# An antibody against the phenylalanine loop of a DUF3892 protein

A phenylalanine stands in the middle of this site, in a short hydrophobic stretch of loop flanked by lysines and aspartates. It belongs to our target, a DUF3892 domain-containing protein from Bacilli. All structures and binding changes here are computed, not measured.

Target sequence: MANQIVAVRIKDIFALKPSDITDVKLLDGSIESVQSVVKYIDSGSVYFYTTSWNSRAEVETVHPDFRDPYIRTKANYTTADNLLSLPKF

Starting antibody Fv: VH: EVQLVQSGAEVKKPGSSVKVSCKASGGSLRYSAISWVRQAPGQGLEWMGGINLLLGILNYAQKFQGRVTITADESTSTAYMELSSLRSEDTAVYYCARYVINGDEISASWGQGTLVTVSS VL: NFMLTQPHSVSESPGKTVTISCTRSSGSIGSAHVYWYQQRPGSAPTTVIYRNDERPSGVPDRFSGSIDSSSNSASLTISGLKTEDEADYYCQSYDHSSGDYVFGGGTKLTVL

Structure prediction before any mutation:
Amino acid sequence: MANQIVAVRIKDIFALKPSDITDVKLLDGSIESVQSVVKYIDSGSVYFYTTSWNSRAEVETVHPDFRDPYIRTKANYTTADNLLSLPKF
Amino acid sequence: EVQLVQSGAEVKKPGSSVKVSCKASGGSLRYSAISWVRQAPGQGLEWMGGINLLLGILNYAQKFQGRVTITADESTSTAYMELSSLRSEDTAVYYCARYVINGDEISASWGQGTLVTVSS
Amino acid sequence: NFMLTQPHSVSESPGKTVTISCTRSSGSIGSAHVYWYQQRPGSAPTTVIYRNDERPSGVPDRFSGSIDSSSNSASLTISGLKTEDEADYYCQSYDHSSGDYVFGGGTKLTVL
């Protein structure tokens, strides 16, 4: 089942990178930590958000060496709004 | 490397306003977060507010809510902080600080500070 | 707002290592990023640690930051101390409930 992200929580207002996202809010109102989202994406779940042009942008995980995993907009061929620009909660 | 140059020292009367500018010399404010911090004589640092120009986020410290206005003009690469209804306890050095990402690397710069003296 | 408590002063000899603590009074230290600033006498601050443990461009690798959830604190560690490290050091973190950034009271580092 595809999960639609409608808002993100950031560590503070100086967020400049997708790795600054801590939680997501889904369309159904549920809130998931980035750690949970990473776990579910890595297990095959699909997460996405709607761009300002009403297209879907899929979300992927990133696993850096020596740092916590995080989520970002999946690289694709379209002009990307970024996940970090979603409404904040 | 971008340098932040702030406007000069000011002497103000109680009840007036001051507007401090912070210009990014040799660069742009695009994709920046700007923080405003003040320091009263002999005291520590105090956050006043900030603007994230990458995300369009603007926050004011609760203590200054209603008295502080933070703006930026990207065409002149200048951020502004205006503090109204000045009191003697607003005497301080006012700093701007800029954070920008270039690739995966963070650059941080601070302005030289602007002394604002409030006296009758 | 929560408070960030720092020791008023610390001292250590050149070449040694010092750690400056920053303890959060309520809520989790891990809920927001911690920043560290250096201010030499008569100078503007500089940022030495961004986002808990990242160094901005130009900051020597002998400066490091860490978070300890068990003591609800952050630490700035300076190894290979040099006399130019003598300064005031401030921690800062974000309070999600108020939207304020809170500064610690500052720590005067003396290099003897």

Numbering runs sequentially along each chain and follows no antibody scheme. Antibody residues are labelled heavy or light; all others, including that central Phe14, are the target's. Each step mutates the best design so far, called the reference, and is compared with it.

## Around target Lys11 to Ala15

Step 1 is heavy N52I, replacing a CDR-H2 asparagine that hydrogen-bonds to the backbone of target Ile13 and Ala15. In this variant, the antibody's predicted hold is weaker. No reliable bound structure emerges, but an isoleucine side chain cannot make those bonds, which may explain the loss.

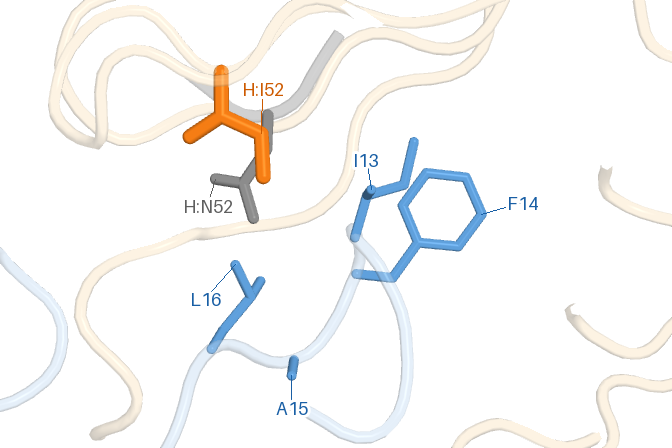
Heavy N52I beside target Ile13 to Leu16, with the old side chain gray, the new one orange and target residues blue. These views use one predicted model apiece and draw its polar contacts as dashes; the description keeps to bonds found in a majority of the models.

Step 2 is light H33Y, where the CDR-L1 histidine rests against target Lys11 and Asp20. Computed binding is stronger than that of the reference, and the mutation is kept. Tyrosine preserves the packing and adds a hydrogen bond to Asp20, the likely source of the gain.

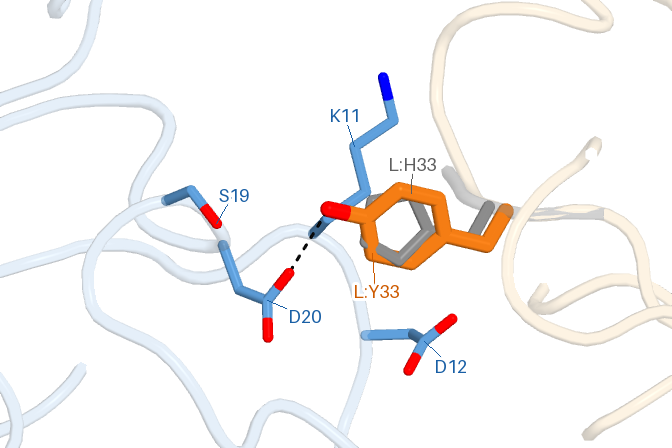
Light H33Y with target Lys11, Asp12, Ser19 and Asp20.

Step 3 is light Y101W. This CDR-L3 tyrosine lies against target Asp12, Ile13 and Phe14, hydrogen-bonding to Asp12 and the Ile13 backbone. The predicted outlook is strongly negative. The complex cannot be placed with confidence; perhaps the larger ring does not fit.

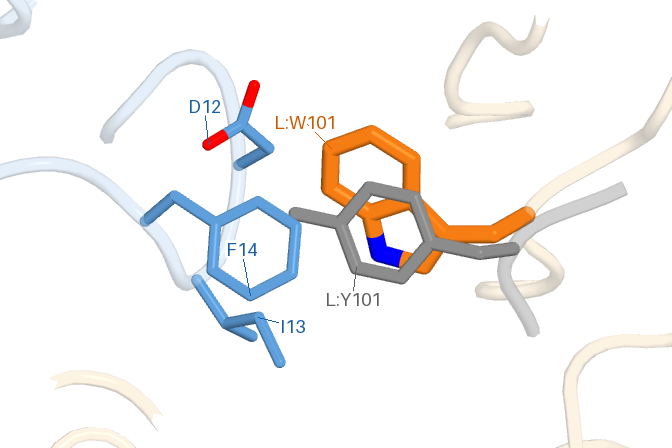
Light Y101W with target Asp12, Ile13 and Phe14.

Step 4, light Y101F, removes only the hydrogen-bonding hydroxyl of the same tyrosine. The modelled hold is about unchanged, and the reference stays. Phenylalanine covers the same residues without the bonds, suggesting that the ring matters more than its hydroxyl.

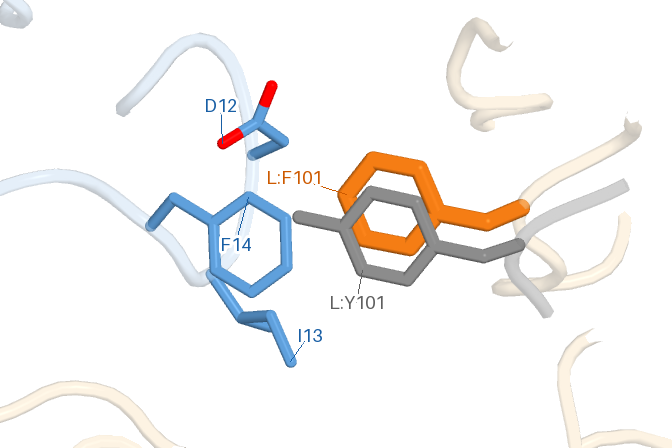
Light Y101F beside target Asp12 to Phe14.

## The hydrophobic patch and its neighbours

Step 5 pairs heavy L55W with light Y94P. The leucine contacts target Ala15 and Leu84, and the tyrosine Asp12 and Ile13. Predicted binding is far weaker than that of the reference, and no dependable structure results. Tryptophan could crowd the interface or proline could distort CDR-L3, but we cannot separate the two.

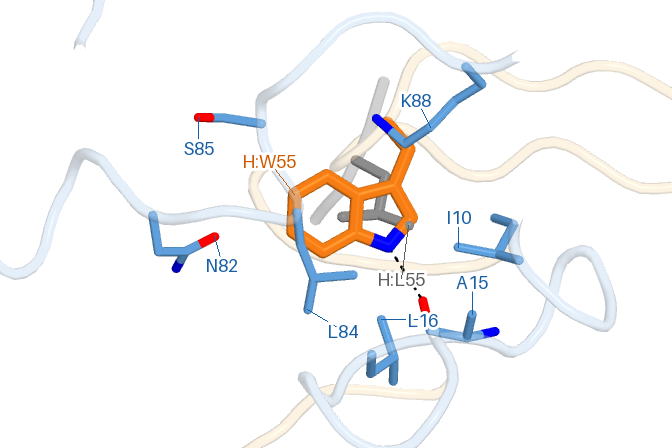
Heavy L55W amid target residues including Ala15, Leu84 and Lys88.

Step 6 is heavy N59M, at a CDR-H2 asparagine touching target Ile13. The computed outlook is negative. Methionine touches Ile13 too, so the contacts do not explain the decline.

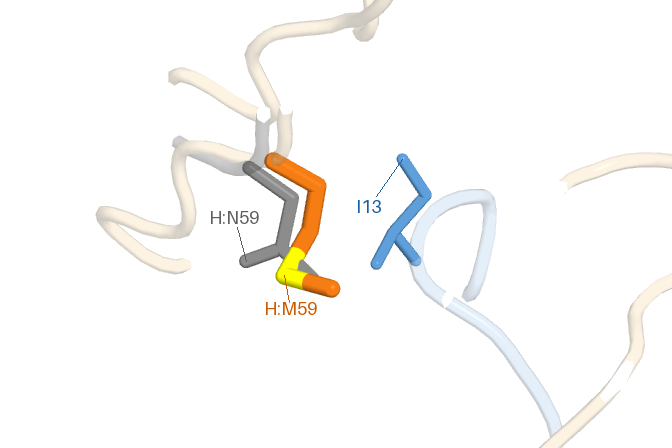
Heavy N59M next to target Ile13.

Step 7, heavy L55I, returns to the leucine against target Ala15 and Leu84. The predicted hold is stronger, and this variant becomes the reference. Isoleucine retains only Leu84, but heavy Tyr99 now meets Phe14, and light Tyr101 hydrogen-bonds to the Phe14 backbone. The altered branching may let the target loop settle better between the chains.

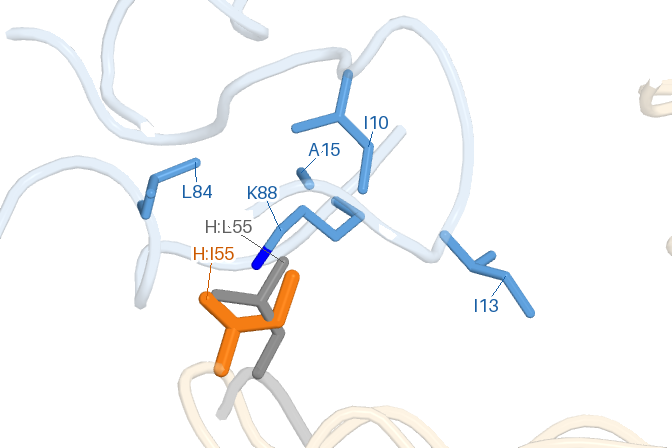
Heavy L55I with target Ile10, Ile13, Ala15, Leu84 and Lys88.

Step 8 is heavy Y99S, at the CDR-H3 tyrosine now lying against target Phe14. Modelled binding falls below that of the reference. Serine only grazes Leu16, and light Tyr33 loses a contact with Asp12. Removing an aromatic neighbour of Phe14 is the probable cost.

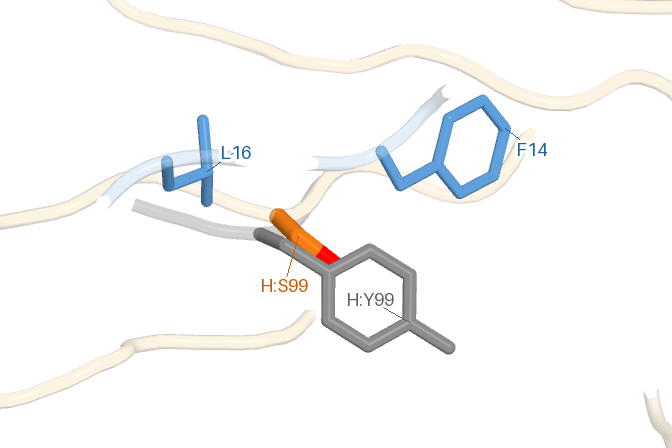
Heavy Y99S with target Phe14 and Leu16.

Step 9 combines heavy N59L, I101L and S107F with light Y50Q. Heavy Asn59 touches target Ile13, and heavy Ile101 touches Leu16 and Lys17; the other two have no persistent contact in the reference. The predicted outlook is positive, and all four are carried forward. Each new residue repeats its predecessor's contact pattern, while heavy Ile57 leaves Lys88, light Tyr35 stops packing against Asp12, and light Glu54 loses its salt bridge to Lys17. These contacts do not explain the gain, and no single mutation can claim it.

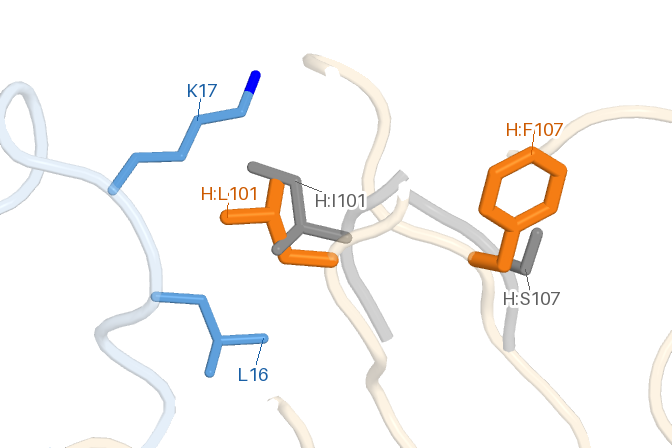
Heavy I101L and S107F, shown with target Leu16 and Lys17.

## The charged flanks

Step 10 brings heavy S35G and L59I together with light S31G and Y33E. Heavy Ser35 contacts target Phe14, heavy Leu59 contacts Ile13, and light Ser31 brushes Lys11. Light Tyr33 lies across Lys11, Asp12 and Asp20, hydrogen-bonding to Asp20. In this variant, the computed hold is much weaker.

Both glycines make little or no contact, while the isoleucine stays on Ile13. Glutamate forms a salt bridge with Lys11 but gives up Asp12 and Asp20, and light Gly30 loses its backbone bond to Lys11. Repulsion from the aspartates may contribute, although the mutations are not isolated.

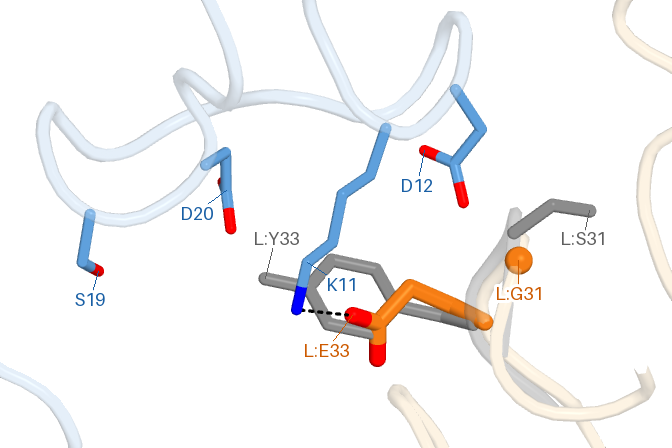
Light Y33E and S31G with target Lys11, Asp12, Ser19 and Asp20.

Step 11 joins light Y33N, at that same tyrosine, with light E54D, at a glutamate skimming target Arg67. Predicted binding is far below that of the reference. Asparagine touches Lys11 and hydrogen-bonds to Asp12, the new aspartate has no lasting contact, and the light Gly30 bond disappears again. This step and the previous one both lose the ring and its Asp20 bond, a plausible shared cause.

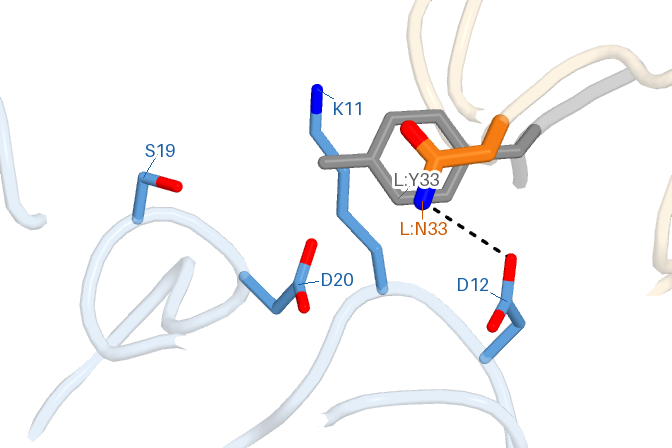
Light Y33N near target Lys11, Asp12, Ser19 and Asp20.

Step 12 is light Y94W, at the CDR-L3 tyrosine against target Asp12 and Ile13. The modelled outlook is negative. Tryptophan keeps those contacts and adds Lys11, but the heavy chain's contacts shift. Despite some new packing there, heavy Asn52 loses its bond to Ala15, and heavy Leu54 and Leu101 both leave Leu16. The bigger ring may displace the target loop.

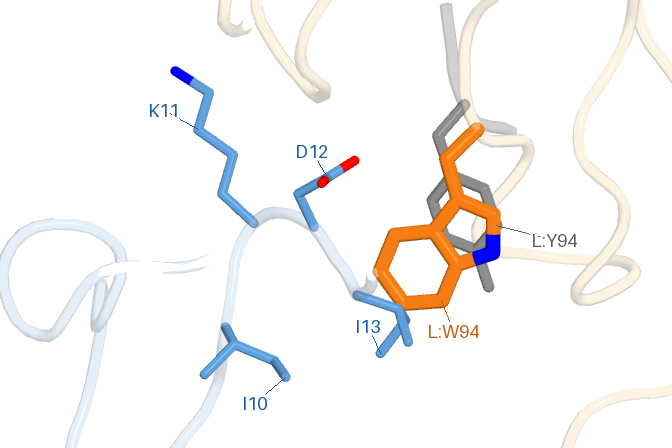
Light Y94W alongside target Ile10 to Ile13.

Step 13 combines heavy L101F and I106P with light S31T and R51K. Both heavy residues contact target Leu16 and Lys17, light Ser31 grazes Lys11, and light Arg51 forms a salt bridge with Asp20 near the like-charged Lys17. The predicted hold is much weaker. Phenylalanine keeps the packing, lysine keeps the bridge, and threonine brushes Lys11 and Thr22, but proline makes no stable contact. Losing heavy Ile106 is therefore a reasonable, unproven suspect.

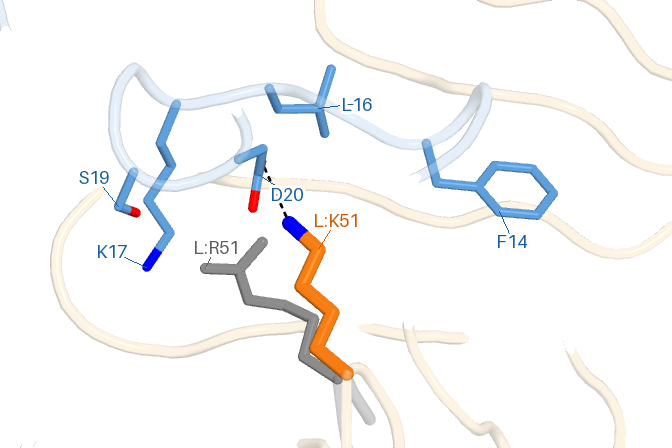
Light R51K with target Phe14, Leu16, Lys17, Ser19 and Asp20.

## The central loop and the rim

Step 14 pairs heavy L59N, at the leucine on target Ile13, with light Y101F, at the tyrosine that covers Asp12 to Phe14 and hydrogen-bonds to Asp12. Computed binding exceeds that of the reference, and both mutations are kept. Their packing persists without the hydroxyl's bond, heavy Asp104 gains a salt bridge to Lys17, and light Tyr35 again rests against Asp12. Light Y101F was neutral in an earlier background, so the gain could reflect the restored asparagine, the changed surroundings or the combination.

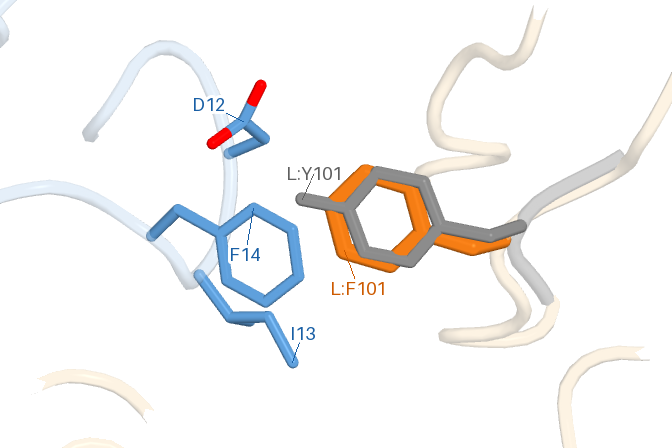
Light Y101F with target Asp12, Ile13 and Phe14.

Step 15 is heavy L54F, at a CDR-H2 leucine touching target Leu16. The predicted outlook is neutral, so the reference stands. Phenylalanine also meets Leu16, though the heavy Asp104 salt bridge is lost. Either hydrophobic side chain seems to serve here.

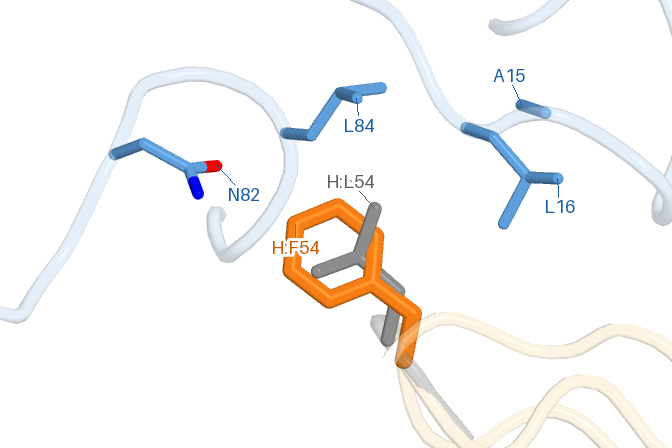
Heavy L54F with target Ala15, Leu16, Asn82 and Leu84.

Step 16 is light Y35L. This CDR-L1 tyrosine hydrogen-bonds to target Asp12 and presses against both it and Phe14. In this variant, the expected hold is far weaker. The bound arrangement is uncertain, but leucine lacks both the ring and the hydroxyl, and either could matter.

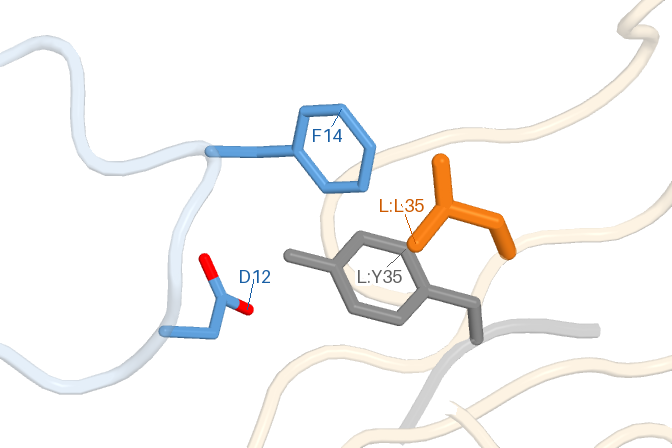
Light Y35L beside target Asp12 and Phe14.

Step 17 couples heavy S32D with light D53T. The serine just reaches target Leu16, and light Asp53 forms a salt bridge with Arg67. Predicted binding is weaker than that of the reference. Neither replacement holds a steady contact; heavy Tyr99 and light Tyr35 also leave Phe14, and light Arg51 loses its hydrogen bond to Ser19. The broken salt bridge may contribute, though either mutation could be responsible.

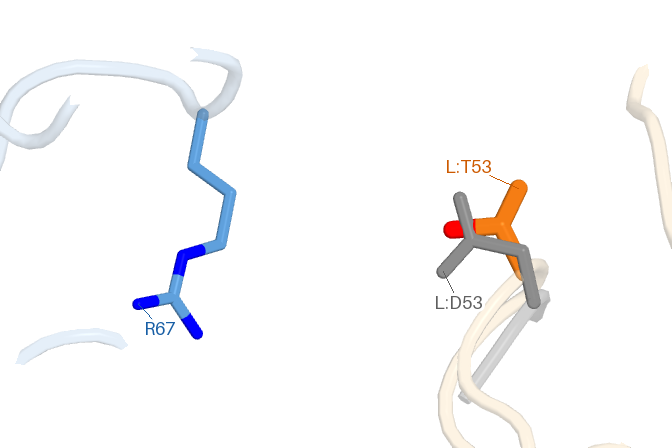
Light D53T with target Arg67.

## The whole interface

The best design is the reference from step 14, predicted to bind far better than the start, with a confidently modelled interface. It carries heavy L55I, I101L and S107F, and light H33Y, Y50Q and Y101F.

Final sequence: VH: EVQLVQSGAEVKKPGSSVKVSCKASGGSLRYSAISWVRQAPGQGLEWMGGINLLIGILNYAQKFQGRVTITADESTSTAYMELSSLRSEDTAVYYCARYVLNGDEIFASWGQGTLVTVSS VL: NFMLTQPHSVSESPGKTVTISCTRSSGSIGSAYVYWYQQRPGSAPTTVIQRNDERPSGVPDRFSGSIDSSSNSASLTISGLKTEDEADYYCQSYDHSSGDFVFGGGTKLTVL

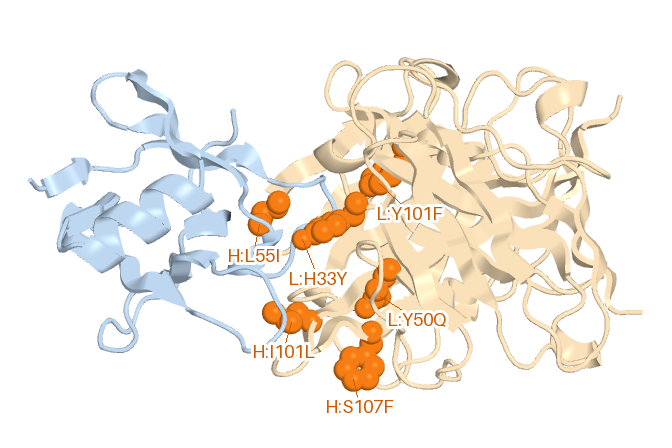
The final complex, with the target pale blue, the antibody pale orange and side chains that differ from the start as orange spheres.

The predictions favor aromatic rings around target Phe14: heavy Tyr99, light Tyr35, and phenylalanine or tyrosine at light 101. Beside them, they favor heavy Asn52 to bond with the loop's backbone and isoleucine at heavy 55 against Leu84. Hydrophobic side chains at heavy 54, 101 and 106 cover Leu16. Yet heavy 59 does well as asparagine, even against the nonpolar Ile13.

On the charged flanks, the favored design offers matching polar partners: light Tyr33 and Arg51 for target Asp20, light Tyr35 for Asp12, heavy Asp104 for Lys17, and light Asp53 for Arg67.

The predictions disfavor tryptophan at light 94 or 101, isoleucine at heavy 52, and smaller, nonaromatic replacements at light 35 or heavy 99. With less certainty, because the mutations came in groups, they also argue against losing the light Tyr33 ring or the light Asp53 charge, and against proline at light 94 or heavy 106. Overall, they favor a close fit around the target loop over added bulk.